Minibinder variants against a bacterial YCII-related domain-containing protein

The starting design, a 94-residue minibinder, laid its first and third helices against a helix and the flanking loops of its target, a bacterial YCII-related domain-containing protein. All structures and outcomes here were computed, not measured.

Target: MANYVLVYHGGSMPETQEEGAKVMQAWTDWFGSLGDAVVDGGNPASRTKRIAPNGSVSDDPSGPSGYSIIKAGSLDEAVDLAKGCPVLQGGASIQVVETFEAM

Starting design: LNAVEKIDVLRDKLYRIFNEYYGTDKFSEAIRQLKRLRREARRVYRRELPKIKDKKLKKRFKRAFKMLLFFIKVALSMLVMERRKQEARRRLNQ

Predicted structure:
């Protein structure tokens, strides 16, 4: 089992009570189905800055819109699990990032 | 009510609060109620966990509590983001 960082890019928030309720339900259903595989439900993200190797700083408007962390047995399994994420229906894309313990 | 049923009651309350307030201008009230619900959930967890002796039921209760805290976080996140979006629109229009 390894941790996979799901990095969300783009997407939009629901605008109505009805859409909001459906999105909330979709998130709770998805994470409910994952169960103990949810390591960190994550947070929405707002502003991103980039620091270059020489220390210079710039704004990065292409930064993530949020993240979550899940456990899976392989990168392919993590991708399959991530396909259920409600961000996709909101127009966001997902980077599925494999991590491993450095020993 | 048993320990898991107490969590289910709190989850139902979460949905009622979120569904009532999302998309309205009453974000602060919704956020206050959800933060209060989160505190109540933690109190229930602390009181009930030591009482559970059955290993399977204890695991089920811990999982239910973890999921409830996550669902509250999702609801808070959506409300905070909606509030920030509305505040930004007001500044643009001013």
């Amino acid at each position: 089992m390894a941790n996979y960082v799901l990095v969300y890019h783009g997407g939009s928030m629901p605008e109505t009570q009805e859409e909001g309720a459906k999105v909330m339900q979709a998130w709770t259903d998805w994470f409910g189905s994952l169960g103990d595989a949810v390591v960190d439900g994550g947070n929405p993200a707002s502003r991103t800055k980039r620091i270059a190797p020489n220390g210079s700083v710039s704004d990065d408007p292409s930064g993530p819109s949020g993240y979550s962390i899940i456990k899976a047995g392989s990168l392919d399994e993590a991708v399959d699990l991530a396909k259920g994420c409600p961000v996709l229906q909101g127009g966001a894309s997902i980077q599925v990032v494999e991590t491993f313990e450095a020993m | 009510l048993n320990a898991v049923e107490k969590i289910d009651v709190l989850r139902d309350k979460l949905y009622r609060i979120f569904n009532e307030y999302y998309g309205t201008d009453k974000f602060s009230e919704a956020i206050r109620q959800l933060k209060r619900l989160r505190r109540e959930a933690r109190r229930v967890y602390r009181r009930e966990l030591p009482k559970i002796k059955d290993k399977k039921l204890k695991k089920r209760f811990k999982r239910a509590f973890k999921m409830l805290l996550f669902f509250i976080k999702v609801a808070l996140s959506m409300l905070v983001m909606e509030r920030r979006k509305q505040e930004a629109r007001r500044r643009l229009n001013q």

Target Met24 lay at the centre, surrounded by binder Leu14, Tyr15, Phe18, Val74, Ala75 and Met78. To either side, binder Tyr22 hydrogen-bonded to the backbone of target Pro14, and binder Lys73 paired with target Asp40. Each mutant was built on and compared with the incumbent, the best design so far.

Met78Leu/Met81His changed two third-helix residues that touched target Met13. Met78 also met target Pro14, Val23 and Met24, and Met81 met target Pro44. Upon substitution, the complex was predicted to form far less readily. Contacts with Val23, Met24 and Pro44 went, suggesting poorer hydrophobic coverage, though either substitution could have been responsible.

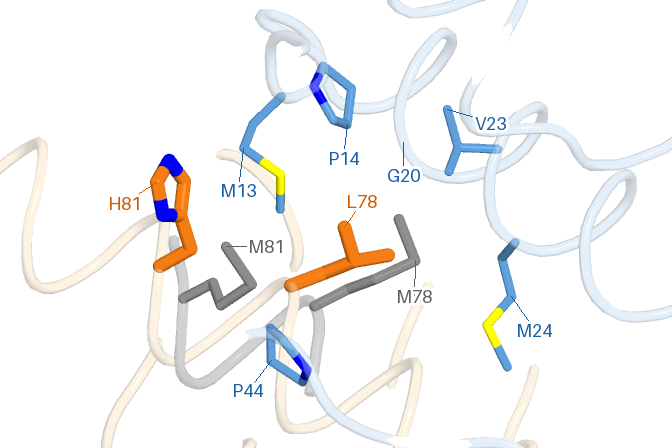
Met78Leu/Met81His beside target Met13, Met24 and Pro44, with old side chains gray, new ones orange and target residues blue. Throughout, dashed lines are the polar contacts of just the one model drawn; the description keeps to bonds found in a majority of the models.

Ala75Leu/Met78Trp enlarged two residues resting on target Met24. When assessed, the mutant fell far below the incumbent in predicted binding. The pose shifted: Leu75 had no stable partner, Trp78 reached only target Met13, and binder Tyr15 left target Thr28. The added bulk probably did not fit.

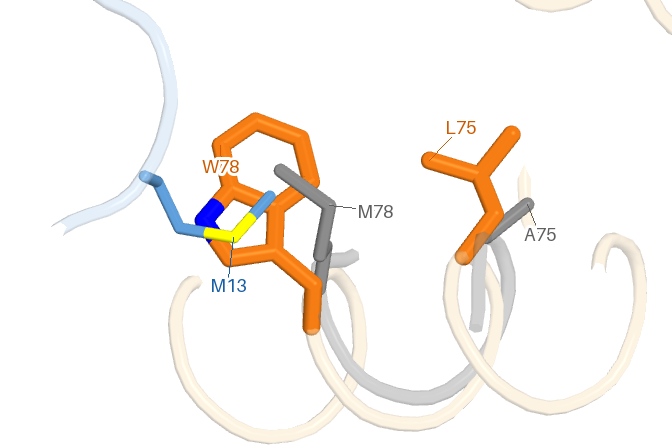
Ala75Leu/Met78Trp near target Met13, with the old binder laid onto the new pose.

Tyr21Asn/Lys85Arg altered peripheral residues, the first grazing target Gln17 and the second target Met13 and Glu15. Incorporating both was predicted to boost affinity greatly, and they were kept. Asn21 stayed marginal, whereas Arg85 lay against Met13, hydrogen-bonded to the target backbone at Met13 and Pro14, and formed a salt bridge with Glu15. Arginine's multiple hydrogen-bond donors plausibly suited this loop, although it was not tested alone.

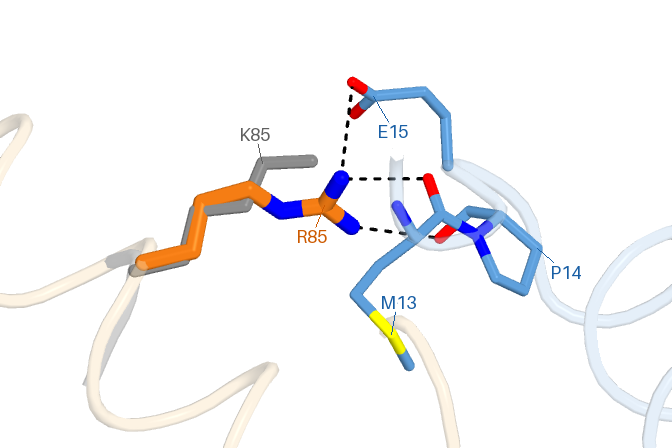
Lys85Arg beside target Met13, Pro14 and Glu15.

Phe70Ala/Ala75Gly trimmed one side chain lying on target Phe31 and Val38 and another on target Met24. By the model's reckoning, this was a stronger binder, and it became the incumbent. Ala70 retained Phe31, Gly75 only brushed Met24, and binder Met67 gained target Gly35. Less bulk may have let the third helix settle more comfortably.

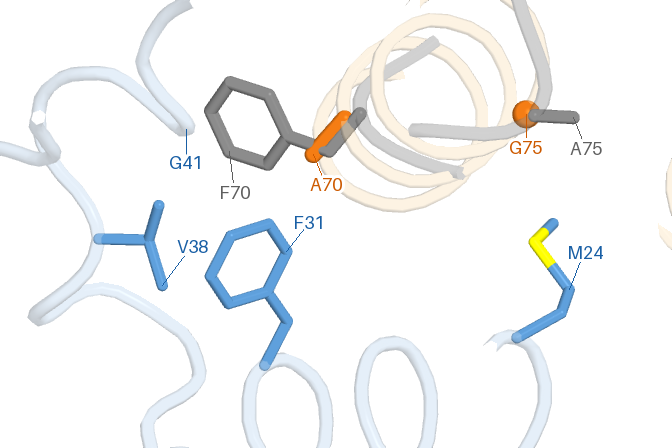
Phe70Ala/Ala75Gly with target Met24, Phe31 and Val38.

Arg63Lys/Met78Tyr replaced the salt-bridge partner of target Asp36 and the methionine touching target Met13, Pro14, Val23 and Met24. The modelled grip neither tightened nor loosened appreciably, so the incumbent stayed. Lys63 preserved the bridge, while Tyr78 traded Met13 and Met24 for packing and a hydrogen bond with target Trp27, perhaps an even exchange.

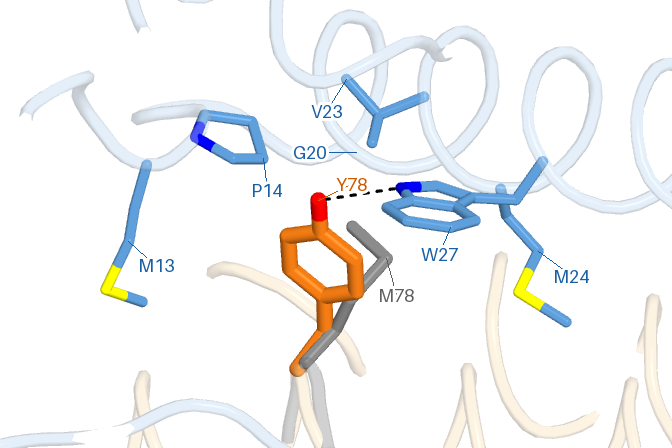
Met78Tyr among target Pro14, Val23, Met24 and Trp27.

Met67Ser/Phe71Gln put polar groups where methionine had covered target Phe31 and Gly35, and phenylalanine target Thr28. Benchmarked against the incumbent, the mutant ranked lower for predicted binding. Gln71 still met Thr28, but Ser67 made no lasting contact, probably being too short and polar for that patch.

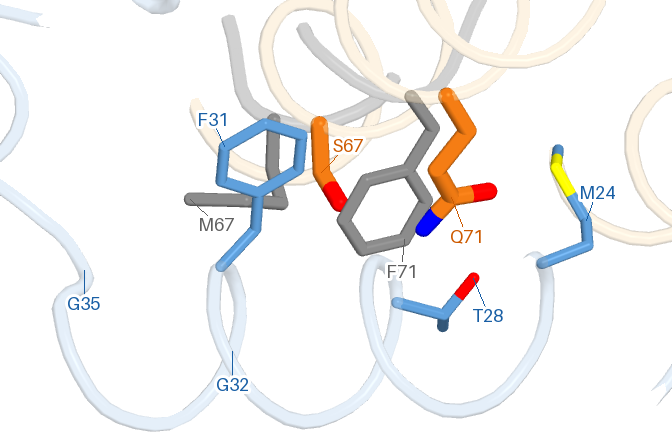
Met67Ser/Phe71Gln facing target Thr28, Phe31 and Gly35.

Phe18His/Ala70Ile changed a first-helix ring over target Gly20 and Met24, and the alanine on target Phe31. With these substitutions, the complex was predicted to form more readily, and both were carried forward. His18 kept the same partners and Ile70 added target Val38. Binder Met67 gained target Gly32, while binder Met78 exchanged target Met13 and Pro14 for Gly20. Isoleucine may have filled its space better, though histidine's share was not separated.

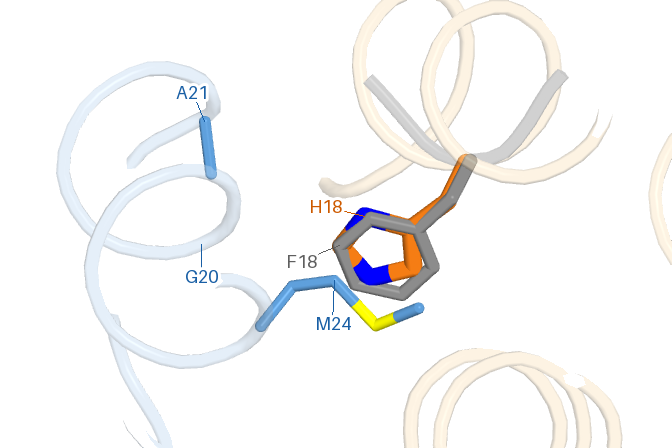
Phe18His over target Gly20, Ala21 and Met24.

Ile70Phe/Met81Arg restored the ring beside target Phe31 and Val38 and placed a charge where methionine met target Met13 and Pro44. On computational assessment, it greatly underperformed the incumbent, and no reliable pose emerged. Since earlier designs had accommodated Phe70, arginine on a nonpolar patch was the likelier cause.

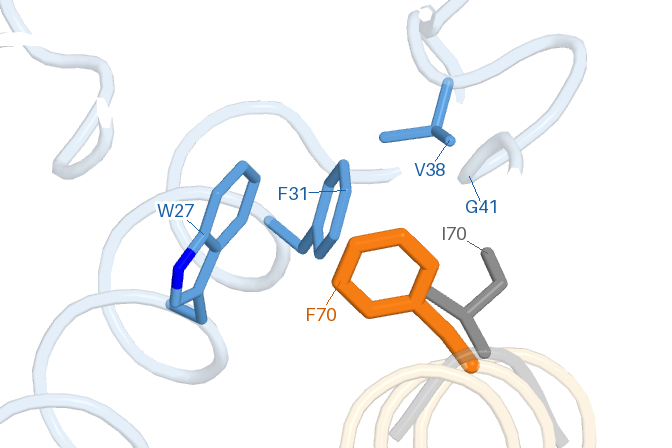
Ile70Phe laid onto the earlier design's pose, near target Trp27, Phe31 and Val38.

Arg63His/Phe71Val altered the partners of target Asp36 and Thr28, respectively. Incorporating the pair was expected to reduce affinity. His63 offered a hydrogen bond in place of the salt bridge, and Val71 still reached Thr28. Lost charge pairing or a smaller packing surface could explain the decline.

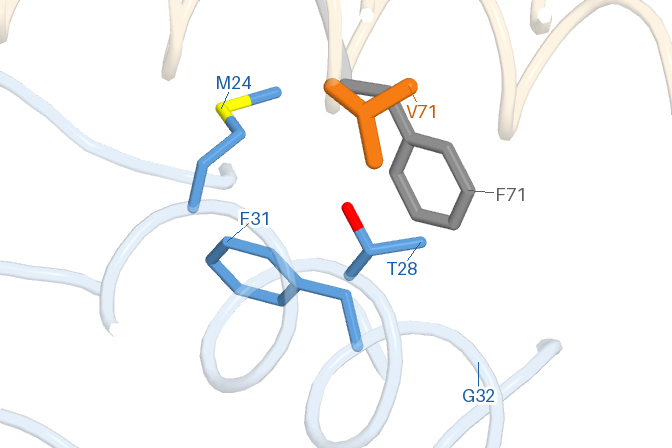
Phe71Val beside target Met24, Thr28 and Phe31.

Met67Ile/Lys73Thr replaced the methionine across target Phe31, Gly32 and Gly35, and the lysine linking target Asp40 and the Gly42 backbone. The model reckoned this a far weaker binder and could not place it with confidence. Both shorter, branched side chains probably lacked reach, and threonine carries no charge to pair with aspartate.

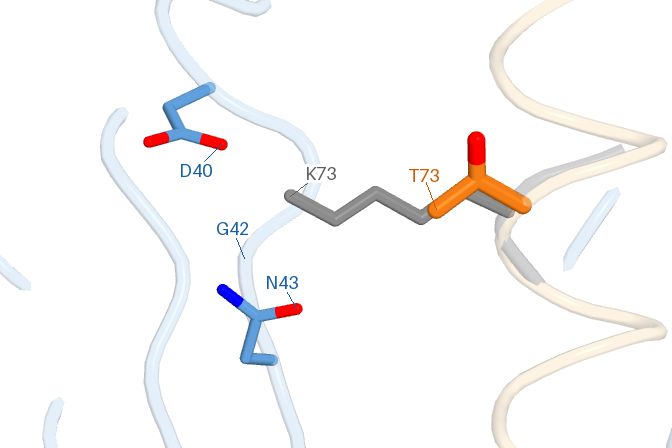
Lys73Thr near target Asp40, Gly42 and Asn43.

Met67Ile/Glu82Ile combined the same substitution over target Phe31 with one at a glutamate skimming target Met13 and Pro14. The predicted grip loosened sharply. Ile67 had no persistent contact, Ile82 only grazed Pro14, and binder Asn19 and Glu20 lost contacts with target Ala21 and Gln17, respectively. This again suggested a need for methionine's flexible length.

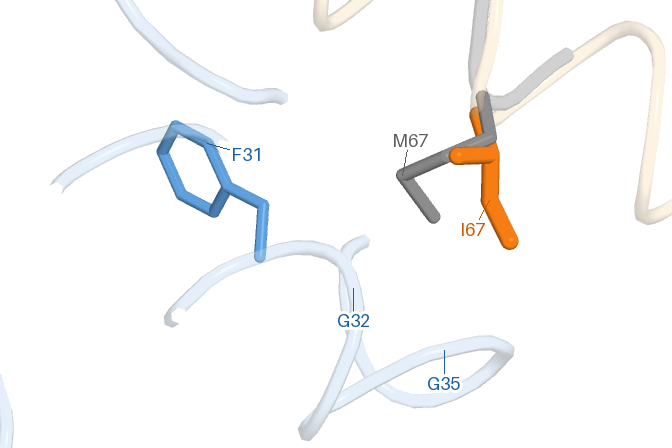
Met67Ile facing target Phe31, Gly32 and Gly35.

Tyr22Gln/Val74Lys changed the loop tyrosine on target Pro14 and Gly20, and the valine against target Met24, Trp27 and Phe31. Set against the incumbent, it ranked far lower for predicted binding. There was no dependable pose to inspect, but burying lysine among those hydrophobic residues would probably be costly, as might losing the ring.

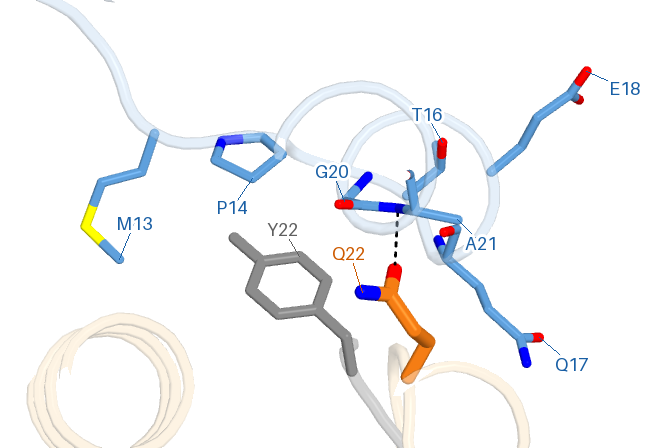
Tyr22Gln near target Pro14, Gln17 and Gly20.

Leu14Ile/Asn19Trp altered a leucine on target Met24 and an asparagine that touched target Ala21 and bonded through its backbone to target Gln17. Upon this change, the modelled complex formed less readily. Trp19 kept those contacts and added target Glu18, but Ile14 scarcely reached Met24. Peripheral packing may not have compensated for a central loss.

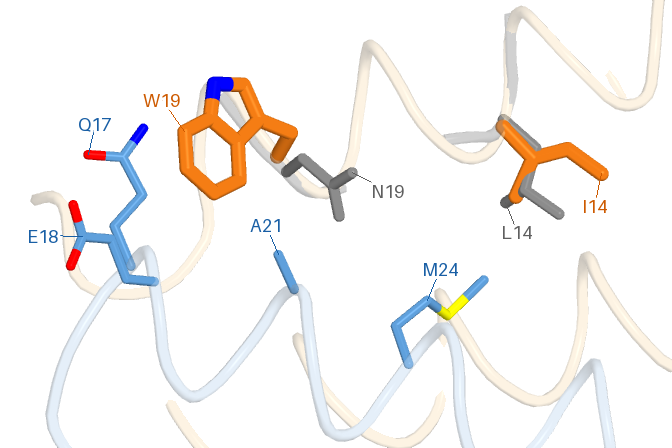
Leu14Ile/Asn19Trp with target Gln17, Glu18, Ala21 and Met24.

Tyr22Ile/Thr24Lys changed two binder loop residues, one bonded to target Pro14 and one brushing target Gln17. Once assessed, it trailed the incumbent in predicted binding. Ile22 lay on target Gln17 and Gly20 but missed Pro14, Lys24 stayed marginal, and binder Glu20 lost its backbone bond to Gln17. Tyrosine's reach and hydroxyl probably mattered.

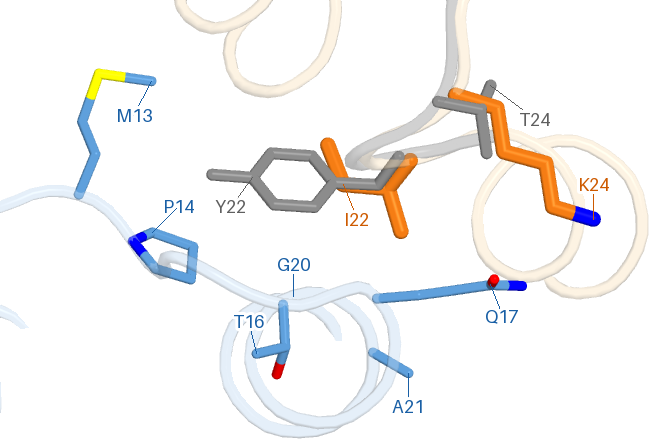
Tyr22Ile/Thr24Lys beside target Pro14, Gln17 and Gly20.

Phe71Ser/Gly75Gln shrank the residue on target Thr28 and enlarged the one just touching target Met24. Incorporating them was predicted to reduce affinity greatly. Ser71 hydrogen-bonded to Thr28 and Gln75 met Met24. Despite new first-helix hydrogen bonds, binder Leu14 and Tyr15 lost Met24 and Thr28, respectively, suggesting that glutamine crowded the centre.

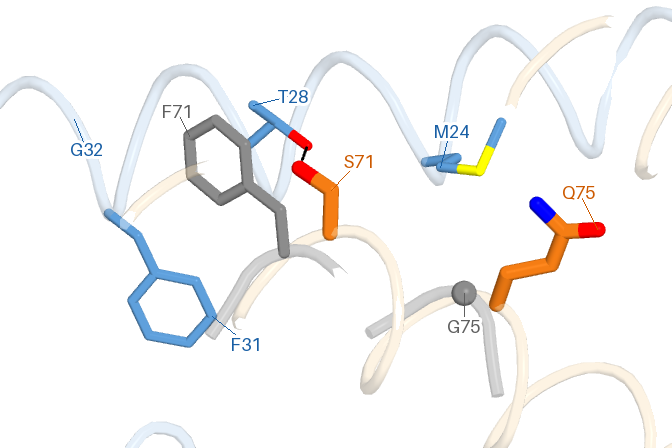
Phe71Ser/Gly75Gln facing target Met24, Thr28 and Phe31.

Phe71Asn/Gly75Trp varied the same neighbours of target Thr28 and Met24. In the model's estimation, it was a much weaker binder than the incumbent. Asn71 met Thr28 and Trp75 met Met24, but binder Leu14 and Tyr15 suffered the same losses. Crowding again seemed likely, although both mutants also lacked Phe71.

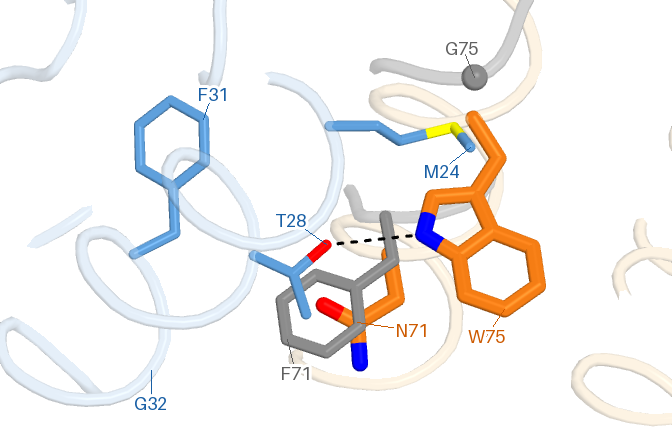
Phe71Asn/Gly75Trp facing target Met24, Thr28 and Phe31.

Thr24Gln/Met78Leu replaced the threonine near target Gln17 and the methionine on target Gly20, Val23 and Met24. The computed grip was about unchanged, and the incumbent stayed. Gln24 hydrogen-bonded to Gln17, and Leu78 retained Val23 and Met24. Leucine thus seemed tolerable, casting suspicion on Met81His in the first mutant, though the backgrounds differed.

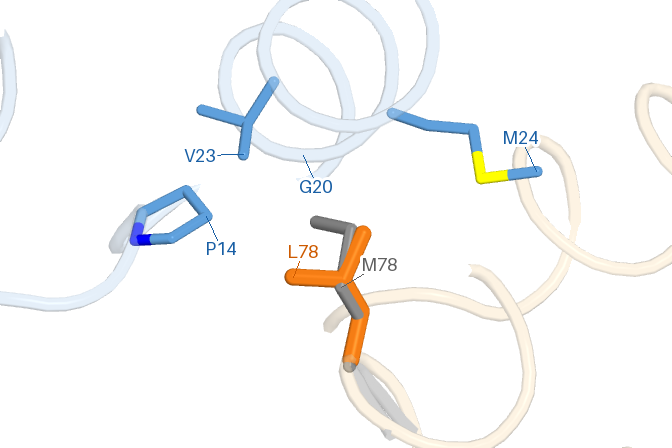
Met78Leu among target Gly20, Val23 and Met24.

Tyr22Arg/Thr24Gly changed the tyrosine on target Pro14 and Gly20 and the threonine grazing target Gln17. Benchmarked against the incumbent, it ranked far lower for modelled binding. Arg22 met Gln17 and Gly20 but not Pro14, Gly24 had no stable partner, and binder Glu20 lost its bond to Gln17. The missing tyrosine anchor, perhaps compounded by a more flexible loop, was the likely cause.

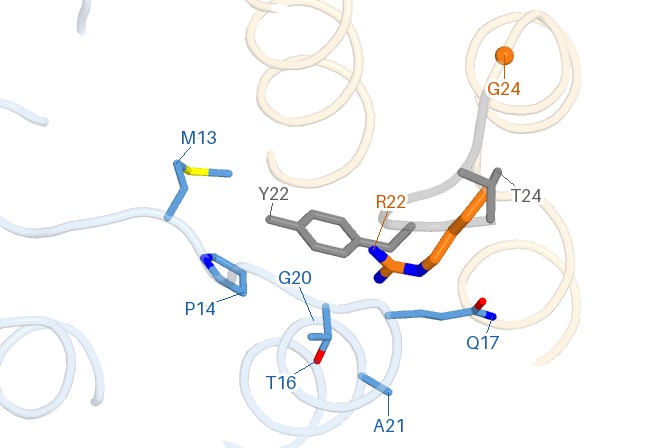
Tyr22Arg/Thr24Gly beside target Pro14, Gln17 and Gly20.

The best design overall carried Phe18His/Tyr21Asn/Phe70Ile/Ala75Gly/Lys85Arg. It had a confidently modelled interface and ranked far above the start for predicted binding.

Final design: LNAVEKIDVLRDKLYRIHNENYGTDKFSEAIRQLKRLRREARRVYRRELPKIKDKKLKKRFKRAFKMLLIFIKVGLSMLVMERRRQEARRRLNQ

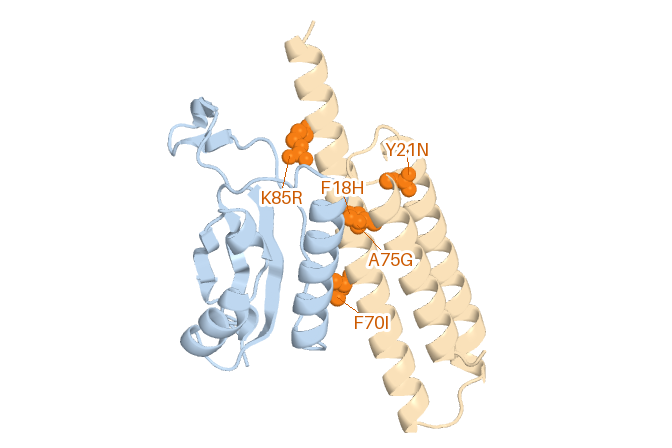
The final complex, with the target pale blue, the binder pale orange and side chains differing from the start as orange spheres.

The predictions favored a close-fitting hydrophobic centre. Binder Leu14, Tyr15 and Val74 enclosed target Met24, with a ring at 18 and very little bulk at 75. Flexible Met67 and medium-sized Ile70 covered target Phe31, aromatic Phe71 covered target Thr28, and Met81 spanned target Met13 and Pro44. Binder position 78 was more permissive, accepting leucine or tyrosine in some combinations.

Around the rim, they favored polar anchors: binder Tyr22 and Arg85 on the target's Met13 to Glu15 loop, and positive residues at binder 63 and 73 opposite target Asp36 and Asp40. Because substitutions came in pairs, these individual preferences remained inferences. The changes to avoid appeared to be bulk at binder position 75, charge at 74 or 81, shorter side chains at 67 or 71, and loss of Tyr22.